XerD is a bacterial site-specific recombinase. The site considered here is a mostly helical surface near its N terminus, where hydrophobic side chains lie among charged ones.

Target sequence: MRKNKLPEFMLLLEQFFTEYMPLSSGLSQNTVRSYKHSFRLLFQYVYQTKKKEAGEIRFRDLDFETVDGFLKWIETERGCSVSTRNLRLSALSSFAAYAQNRNFEAATVFANAVRRIPAKKQSVQPRIAFYLDEVSALLRLPDPEKRLGLRDQVLLNLMYASGARAQEICDLKVRDFFVEKNLYKLTVTGKGNKARRIVLAKPSGILLKRYLEETGHAGQLEAYIFSSQTHPQMTISCIEEIYKKYIAIARAEHPGMFLEKSYTPHTMRHTTATHMLEAGVPIVAIKNFLGHSSISTTERYAELSQGAVNRHIRDWNEKWFSHQKETHANQKKENPLPDFLK

Starting minibinder sequence: MSEEERETIERLEELLAEAKEFLAKAPELTEEELWIFRVKNAVQVAAIGKNNPRGREVAEEIVELWSKGSPEAGARYRASAEFFFELFADDDQ

A model of the two together, with the target as the first chain:
Amino acid sequence: MRKNKLPEFMLLLEQFFTEYMPLSSGLSQNTVRSYKHSFRLLFQYVYQTKKKEAGEIRFRDLDFETVDGFLKWIETERGCSVSTRNLRLSALSSFAAYAQNRNFEAATVFANAVRRIPAKKQSVQPRIAFYLDEVSALLRLPDPEKRLGLRDQVLLNLMYASGARAQEICDLKVRDFFVEKNLYKLTVTGKGNKARRIVLAKPSGILLKRYLEETGHAGQLEAYIFSSQTHPQMTISCIEEIYKKYIAIARAEHPGMFLEKSYTPHTMRHTTATHMLEAGVPIVAIKNFLGHSSISTTERYAELSQGAVNRHIRDWNEKWFSHQKETHANQKKENPLPDFLK
Amino acid sequence: MSEEERETIERLEELLAEAKEFLAKAPELTEEELWIFRVKNAVQVAAIGKNNPRGREVAEEIVELWSKGSPEAGARYRASAEFFFELFADDDQ
């Protein structure tokens, strides 16, 4: 009885991805994957703003205000780079051209909306921090079902969440990670034996705890948290090689991202500082969090700086949790927010 | 099995039956009619079945129905279904 006519948008979108793109445009598989992701994001935006499910979207729903709002949402709410925003625009433009050639009248509103939006010029100045979408991509790449993949995922997550220097990460011992008053905490010791205490987001703490249990280190308080295949303590060189490995993979999977000449462990530390600043954390608190002052100064500002950093990490962790959904046979309806983001 | 899962499976079985009935008329259908039905059926199978193992099983049974017409027709349905299962997945990408 109910009329379930499929909108022309979906007919043409399916044909675009299953027939046109594989055979005729000279585009790489990475570009095709990136375009598909652009439409998944568009559907999320349309649902958030218009409460339309993906299968109900019509070309007339994608007017200038909607398309422009989507691209602004990519930059502002999702924290994506200008390069990524322009890539999403390219995906929409490519489909709009295809659709207009197949059904001019149906596609005209959407094609005109997309045509009115120019690509933004990218900054030519050196980028010294990751964008939020670059951090998100990097943290997802390690395969946690493999021993070294879990180690690498924990390492990258912890470096973003703490802003710790590579040497400080190498120096972490099992006893430096602990639970106090239902909070996961990490004692980071910097240059000159100056220690600071960091409250980890609950997902970061859970992930680190899982890693320590799976490696058999949980009761070995003097063991180093991170080891390499040849040493009981991971070296800075090993961390650098881990970054090189995953940056190379990320570039192959995301051709419009990771555009700087070099990314290093120091890039991640600066990224944490930059994201805290953008979240409104006072500069003094950021400096204390990163270990530029005594531990007593760090404790004075810990709650404020942790809350701001937690908000940025929460947005990323919510996406990461959605990707790693478990079956819900015996789980509660809601996923708790990471404590790290409070 | 929950009532929600039972209803999902029932709806998927209806989509399979729709495909059987539609394809029984295939020699009389235009390419446009075949195209529209293929995409419509694949969208519905994927949207309803994305979180139920029966969804992908129904999709493969429908592939077999299309394949009786030609291997190319079966491959086309599989491509449509895989596209929509990927598109509607809850995974973060």
């Amino acid at each position: 009885m109910r009329k379930n006519k499929l909108p022309e948008f979906m007919l043409l979108l399916e044909q675009f991805f299953t027939e046109y793109m594989p055979l005729s445009s000279g585009l790489s598989q990475n570009t095709v994957r990136s375009y598909k992701h652009s439409f998944r994001l568009l559907f999320q935006y349309v649902y958030q703003t218009k409460k339309k499910e993906a299968g109900e979207i019509r070309f007339r729903d994608l007017d200038f205000e909607t398309v422009d709002g989507f691209l602004k949402w990519i930059e502002t709410e999702r924290g994506c780079s200008v390069s990524t925003r322009n890539l999403r625009l390219s995906a929409l433009s490519s489909f709009a051209a295809y659709a207009q050639n197949r059904n001019f009248e149906a596609a005209t509103v959407f094609a005109n909306a997309v045509r009115r939006i120019p690509a933004k010029k990218q900054s030519v100045q050196p980028r010294i921090a990751f964008y939020l979408d670059e951090v998100s991509a990097l943290l997802r790449l390690p395969d946690p079902e493999k021993r070294l993949g879990l180690r690498d995922q924990v390492l990258l997550n912890l470096m973003y969440a703490s802003g710790a220097r590579a040497q400080e990460i190498c120096d972490l011992k099992v006893r430096d990670f602990f639970v106090e008053k239902n909070l996961y905490k990490l004692t980071v010791t910097g240059k000159g034996n100056k220690a600071r205490r960091i409250v980890l987001a609950k997902p970061s703490g859970i992930l680190l705890k899982r890693y320590l249990e799976e490696t058999g280190h949980a009761g070995q308080l003097e063991a180093y948290i991170f080891s390499s295949q040849t040493h009981p303590q991971m070296t800075i060189s090993c961390i650098e090689e881990i970054y090189k490995k995953y940056i190379a993979i990320a570039r192959a999977e995301h051709p419009g991202m990771f555009l700087e000449k070099s990314y290093t462990p120091h890039t991640m530390r600066h990224t944490t500082a930059t994201h805290m600043l953008e979240a409104g954390v006072p500069i003094v608190a950021i400096k204390n969090f990163l270990g530029h002052s005594s531990i007593s100064t760090t404790e004075r500002y810990a709650e404020l700086s942790q809350g701001a950093v937690n908000r940025h990490i929460r947005d990323w962790n919510e996406k990461w949790f959605s990707h790693q959904k478990e079956t819900h046979a015996n789980q509660k309806k809601e996923n708790p927010l990471p404590d790290f983001l409070k | 099995m929950s009532e929600e899962e039972r209803e999902t499976i029932e709806r998927l079985e209806e989509l399979l039956a729709e495909a059987k009935e539609f394809l029984a008329k295939a020699p009389e259908l235009t390419e446009e009619e075949l195209w529209i039905f293929r995409v419509k059926n694949a969208v519905q199978v994927a949207a309803i079945g994305k979180n139920n193992p029966r969804g992908r099983e129904v999709a493969e049974e429908i592939v077999e129905l299309w394949s009786k017409g030609s291997p190319e027709a079966g491959a086309r349905y599989r491509a449509s279904a895989e596209f929509f299962f990927e598109l509607f997945a809850d995974d973060d990408q």

The 93-residue binder meets this site mainly through two helices. Helix 2 lies against the target's Leu6, Leu11 and Glu14, while helix 4 spans the surface from the target's Glu14 and Glu19 to its Lys36 and Arg40. All structures and binding changes here are computed predictions, not laboratory observations. Each mutant is made from the best design so far and compared with it, and substitutions always refer to the binder.

## Mutant 1

Gln93→Glu alters the binder's last residue, which only grazes target His37. Would this mutant be predicted to bind less well?

Result: No, about as well, so the starting design stays. The glutamate brushes target Arg78, and binder Ala89 loses its backbone hydrogen bond to target Arg40. The tip of the chain probably contributes little.

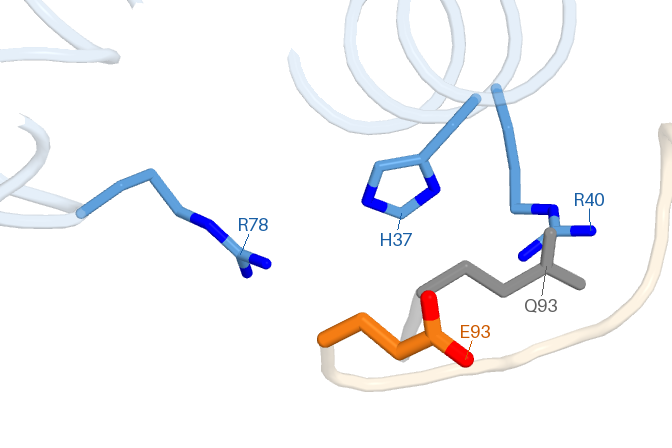
Gln93→Glu, with the old side chain in gray, the new in orange, and target His37, Arg40 and Arg78 in blue. Each close-up shows one of several predicted models, with close polar atoms joined by dashes; some don't hold up in repeat predictions, and the text doesn't count them.

## Mutant 2

Phe83→Arg replaces a helix 4 ring that rests against target Leu13, Glu14, Phe17 and Thr18. Does the modelled mutant hold on more tightly?

Result: Seemingly not; its predicted grip loosens. No reliable pose emerges, but a flexible, charged chain is probably a poor substitute for the ring's flat packing surface.

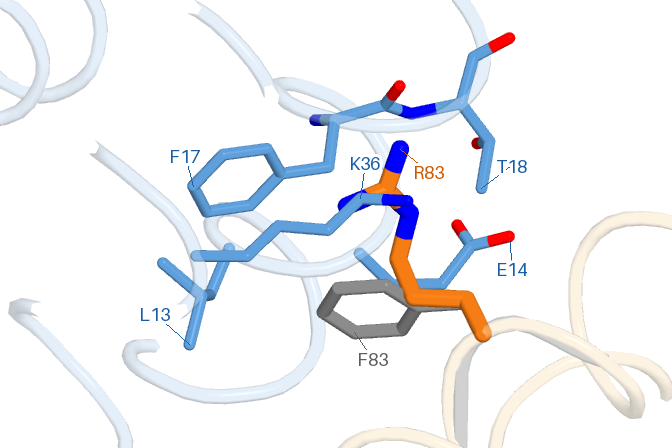
Phe83→Arg beside target Leu13, Glu14, Phe17 and Thr18.

## Mutant 3

Val39→Trp comes with Asp91→Tyr. The valine, on helix 2, nestles against target Leu6, Leu11 and Glu14, while the aspartate, in the tail, skims target Arg40. What happens to predicted binding?

Result: It likely goes down. The binder cannot be placed with confidence. Tryptophan may crowd the valine's space, though either substitution could be responsible.

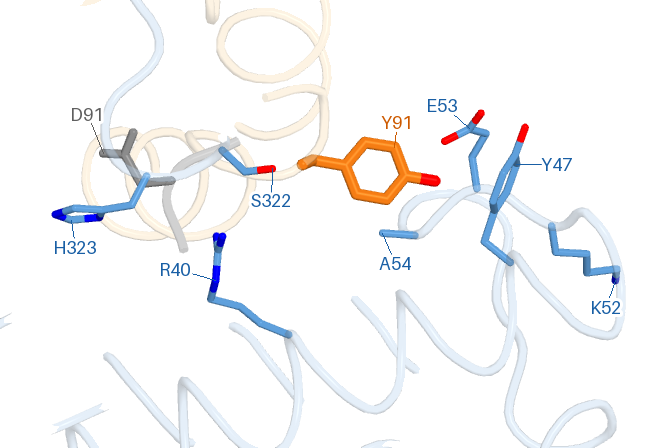
Asp91→Tyr with target Arg40, Tyr47 and Ala54.

## Mutant 4

Val39→Arg changes only the valine that meets target Leu6, Leu11 and Glu14. Is computed binding better, or not?

Result: Not better; it's worse. The new contacts are uncertain. Arginine could in principle pair with the target's glutamate, but it is probably too long and polar to sit against the leucines.

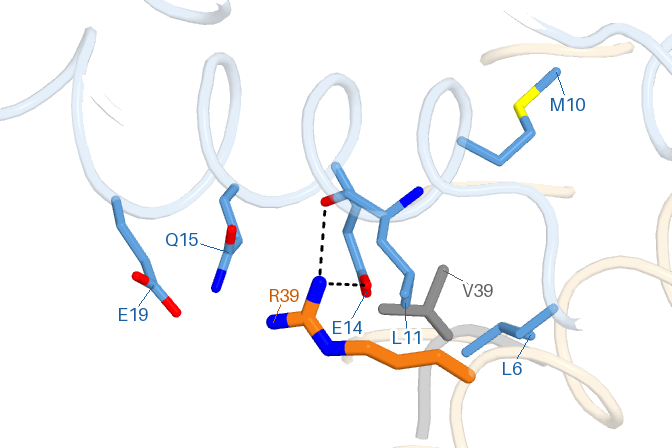
Val39→Arg among target Leu6, Met10, Leu11 and Glu14.

## Mutant 5

Lys40→Val shortens a helix 2 residue lying on target Leu6, and Phe83→Trp enlarges the ring against target Leu13, Glu14, Phe17 and Thr18. Would this mutant be expected to bind less well?

Result: Yes, less well, and without a dependable pose. The target may suit phenylalanine's particular shape, but the effect of losing the lysine cannot be separated out.

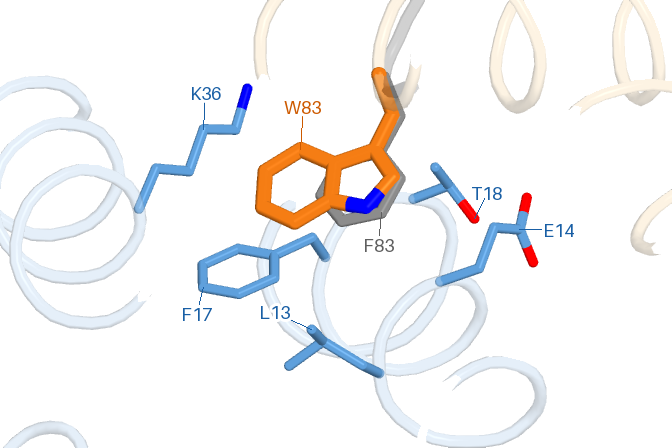
Phe83→Trp beside target Leu13, Glu14, Phe17 and Thr18.

## Mutant 6

Val39→Ile adds a carbon against target Leu6, Leu11 and Glu14, while Asp92→Asn neutralizes a tail residue that scarcely reaches target His323. Is the predicted hold tighter?

Result: Seemingly not; it loosens, and the binder's placement is unclear. Even a little extra bulk at binder position 39 may be unwelcome, although the tail substitution could also matter.

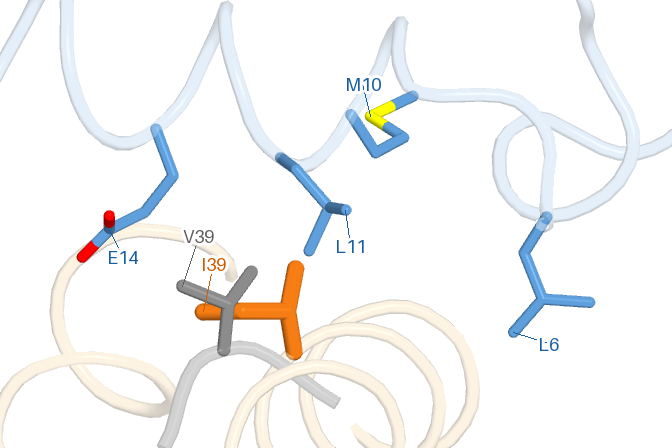
Val39→Ile among target Leu6, Met10, Leu11 and Glu14.

## Mutant 7

Glu86→Lys reverses a charge on helix 4. The glutamate forms a salt bridge with target Lys36 and a backbone hydrogen bond with target Arg40. What happens to modelled binding?

Result: It likely falls. There is no trustworthy pose to inspect, but attraction to this basic patch presumably turns into repulsion.

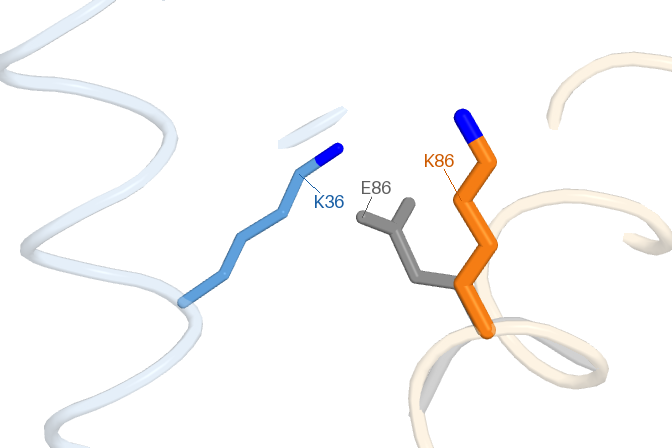
Glu86→Lys near target Lys36.

## Mutant 8

Phe84→Glu puts an acid in place of a helix 4 ring that leans on target Glu14. Is predicted binding better, or not?

Result: No, it's worse. The pose is unresolved, but the substitution plausibly both removes packing and brings negative charges together.

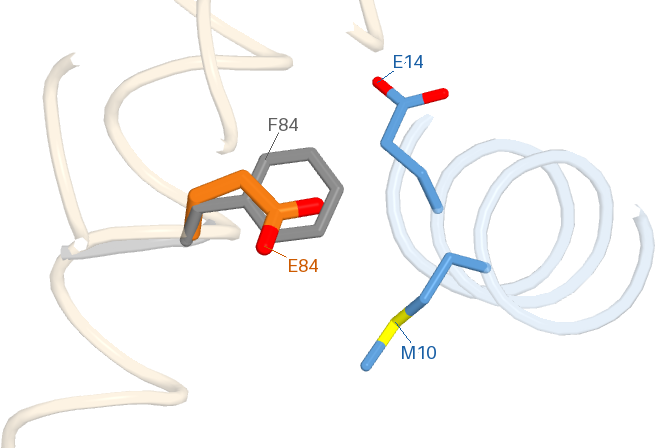
Phe84→Glu near target Met10 and Glu14.

## Mutant 9

Ile36→Arg places a long, positive side chain on helix 2, where isoleucine makes only glancing contact with target Leu11. Would this mutant be predicted to bind less well?

Result: No, it is predicted to bind far better, and becomes the best design so far. The arginine forms a salt bridge with target Glu8 and lies against target Leu11, suggesting that both its charged tip and its hydrocarbon stem are useful. The pose shifts, and binder Arg76 gives up contacts with target Glu14, Thr18 and Glu19, apparently an affordable loss.

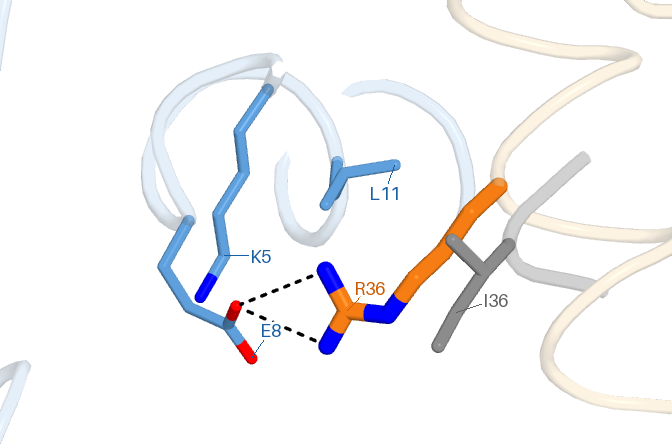
Ile36→Arg with target Lys5, Glu8 and Leu11.

## Mutant 10

Arg38→Asp reverses a helix 2 charge that, in the shifted pose, only lightly touches target Glu14 and Glu19. Does the modelled mutant hold on more tightly?

Result: Seemingly not; its predicted grip loosens greatly, and no convincing pose remains. Charges act without close contact, so the arginine probably complements an acidic patch that repels aspartate.

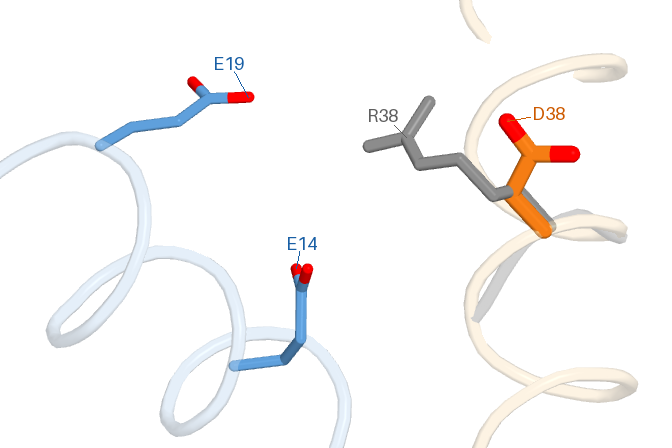
Arg38→Asp near target Glu14 and Glu19.

## Mutant 11

Arg38→Gly removes that same side chain near target Glu14 and Glu19, while Asn51→Asp alters a loop residue with no lasting target contact. What happens to computed binding?

Result: It likely declines. Neither new residue steadily engages the target. The pose shifts, binder Trp35 loses its packing with target Leu11, and binder Arg36 approaches the like charge of target Lys5. Lost attraction or a more flexible helix could explain this, but the loop substitution may contribute.

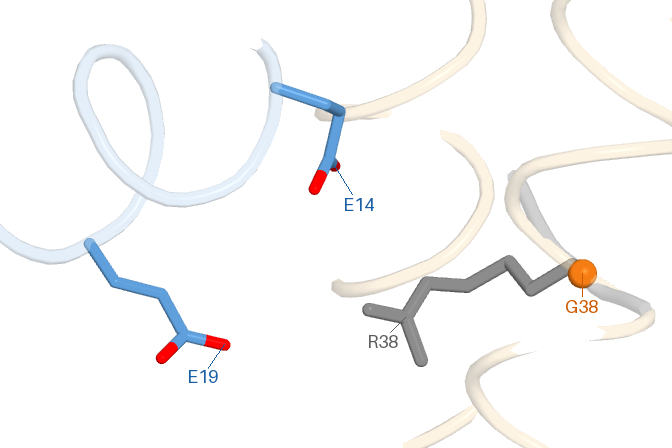
Arg38→Gly near target Glu14 and Glu19.

## Mutant 12

Lys40→Trp comes with Gly69→Val. The lysine now just brushes target Asn4 and Leu6, and the glycine, on helix 3, has no consistent target contact. Is predicted binding better, or not?

Result: Better, yes, and both substitutions carry forward. The tryptophan settles on target Leu6, while the valine makes no steady contact. The pose shifts, restoring binder Arg76's contacts with target Glu14, Thr18 and Glu19. Covering the leucine with a broad ring plausibly helps, but neither substitution can take sole credit.

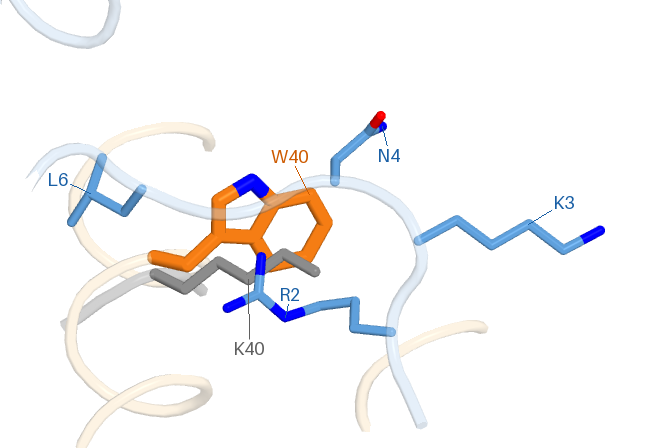
Lys40→Trp beside target Asn4 and Leu6.

## Mutant 13

Val39→Trp now comes alone, with the valine still seated against target Leu6, Leu11 and Glu14. Would this mutant be expected to bind less well than the best design so far?

Result: Yes, far less well. No credible pose is found, but this time the loss belongs to the tryptophan, which supports the idea of a tight space.

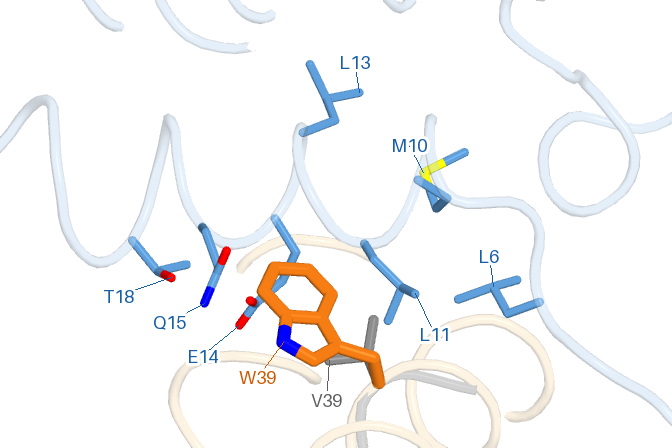
Val39→Trp among target Leu6, Met10, Leu11 and Glu14.

## Mutant 14

Ser80→Asp replaces a helix 4 serine that sits against target Glu14 and hydrogen-bonds to it. Is the modelled hold tighter?

Result: Seemingly not; it loosens sharply, leaving the pose in doubt. Serine can donate a hydrogen bond to glutamate, whereas aspartate normally cannot and probably repels it.

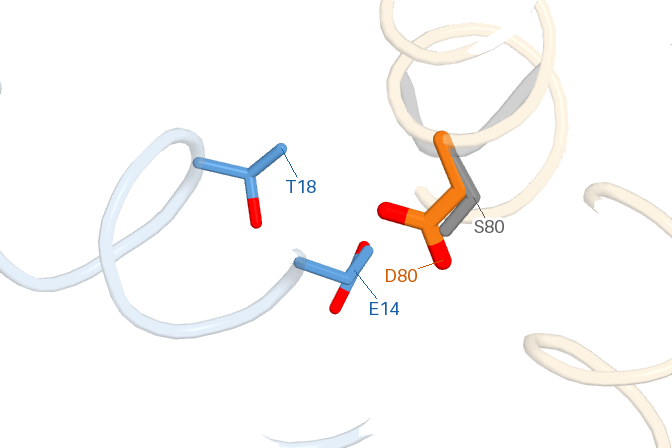
Ser80→Asp beside target Glu14 and Thr18.

## Mutant 15

Trp35→Ser and Arg36→Met alter neighbors on helix 2. The tryptophan covers target Leu11 and Gln15, while the arginine pairs with target Glu8 and also rests on that leucine. What happens to predicted binding?

Result: It likely goes down. Serine only skims target Leu11, and methionine hardly reaches target Leu6 and Leu11. Reduced packing and the missing salt bridge may both matter.

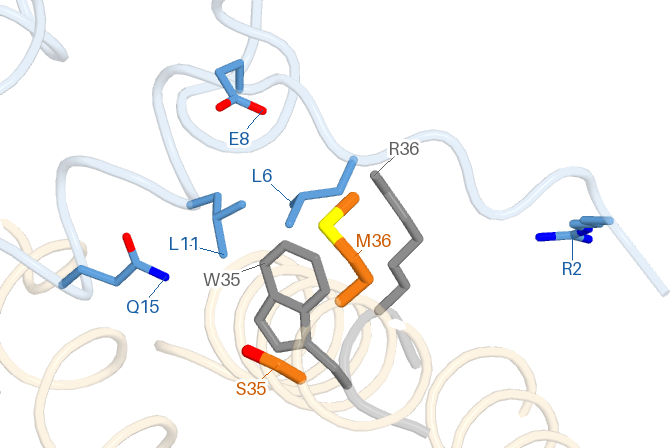
Trp35→Ser and Arg36→Met with target Leu6, Glu8, Leu11 and Gln15.

## Mutant 16

Val43→Met lengthens a helix 2 side chain that contacts target Leu6. Is computed binding better, or not?

Result: Better, yes, and the substitution is kept. Methionine retains target Leu6 and reaches target Met10 and Gly55, probably filling space that valine leaves open. That appears to outweigh the loss of binder Glu86's backbone hydrogen bond to target Arg40.

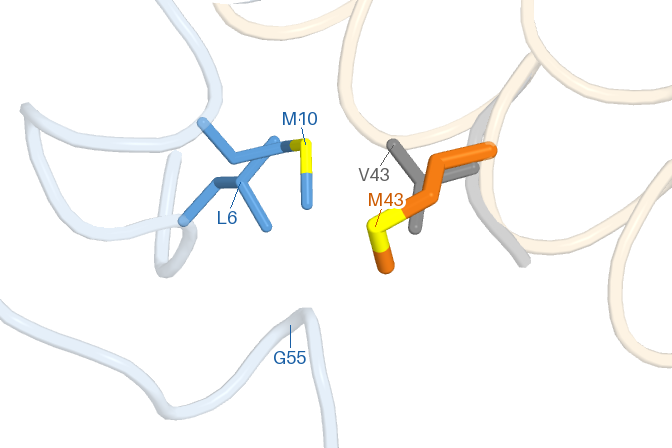
Val43→Met with target Leu6, Met10 and Gly55.

## Mutant 17

Arg36→Val comes with Val39→Phe. The arginine bridges to target Glu8 and lies along target Asn4 and Leu11, while binder Val39 meets target Leu6, Leu11 and Glu14. Would this mutant be predicted to bind less well?

Result: Yes, far less well. The new valine merely grazes target Arg2 and Leu6, and the phenylalanine lies against target Pro7, Met10 and Leu11. The shifted pose gains some packing elsewhere, but binder Arg38 loses its salt bridge to target Glu14, and binder Met43 leaves target Leu6 and Gly55. Crowding and lost charge pairing may share the blame.

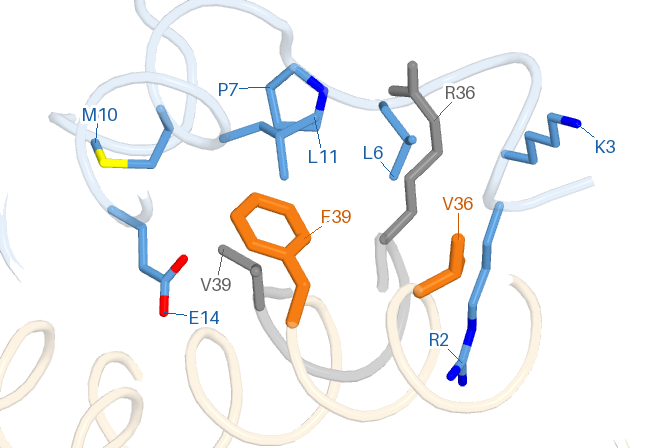
Arg36→Val and Val39→Phe with target Arg2, Leu6, Pro7, Met10 and Leu11.

## What does this target want?

The best design overall carries Ile36→Arg, Lys40→Trp, Val43→Met and Gly69→Val, and is predicted to bind far better than the start, with a confidently modelled interface.

Final sequence: MSEEERETIERLEELLAEAKEFLAKAPELTEEELWRFRVWNAMQVAAIGKNNPRGREVAEEIVELWSKVSPEAGARYRASAEFFFELFADDDQ

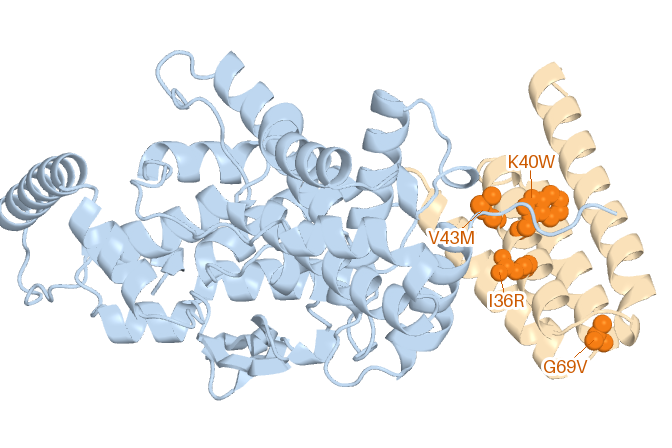
The final complex, with the target in pale blue, the binder in pale orange and side chains that differ from the start as orange spheres.

On binder helix 2, the predictions favor hydrophobic cover for target Leu6, Met10 and Leu11, sized to each position: a compact Val39, a longer Met43 and, less certainly because they are changed only in pairs, the rings of Trp35 and Trp40. On helix 4, they favor keeping the binder's Phe83 and Phe84, with its Leu87 and Phe88 extending the packing.

They also favor matching charges. Binder Arg36 pairs with target Glu8, binder Arg38 and Arg76 face the acidic patch of target Glu14 and Glu19, and binder Ser80 offers that patch a hydrogen bond. Binder Glu86 and Asp91 answer target Lys36 and Arg40. The binder changes that the predictions argue against are extra bulk at position 39, acids at 38, 80 or 84, and a positive charge at 83 or 86.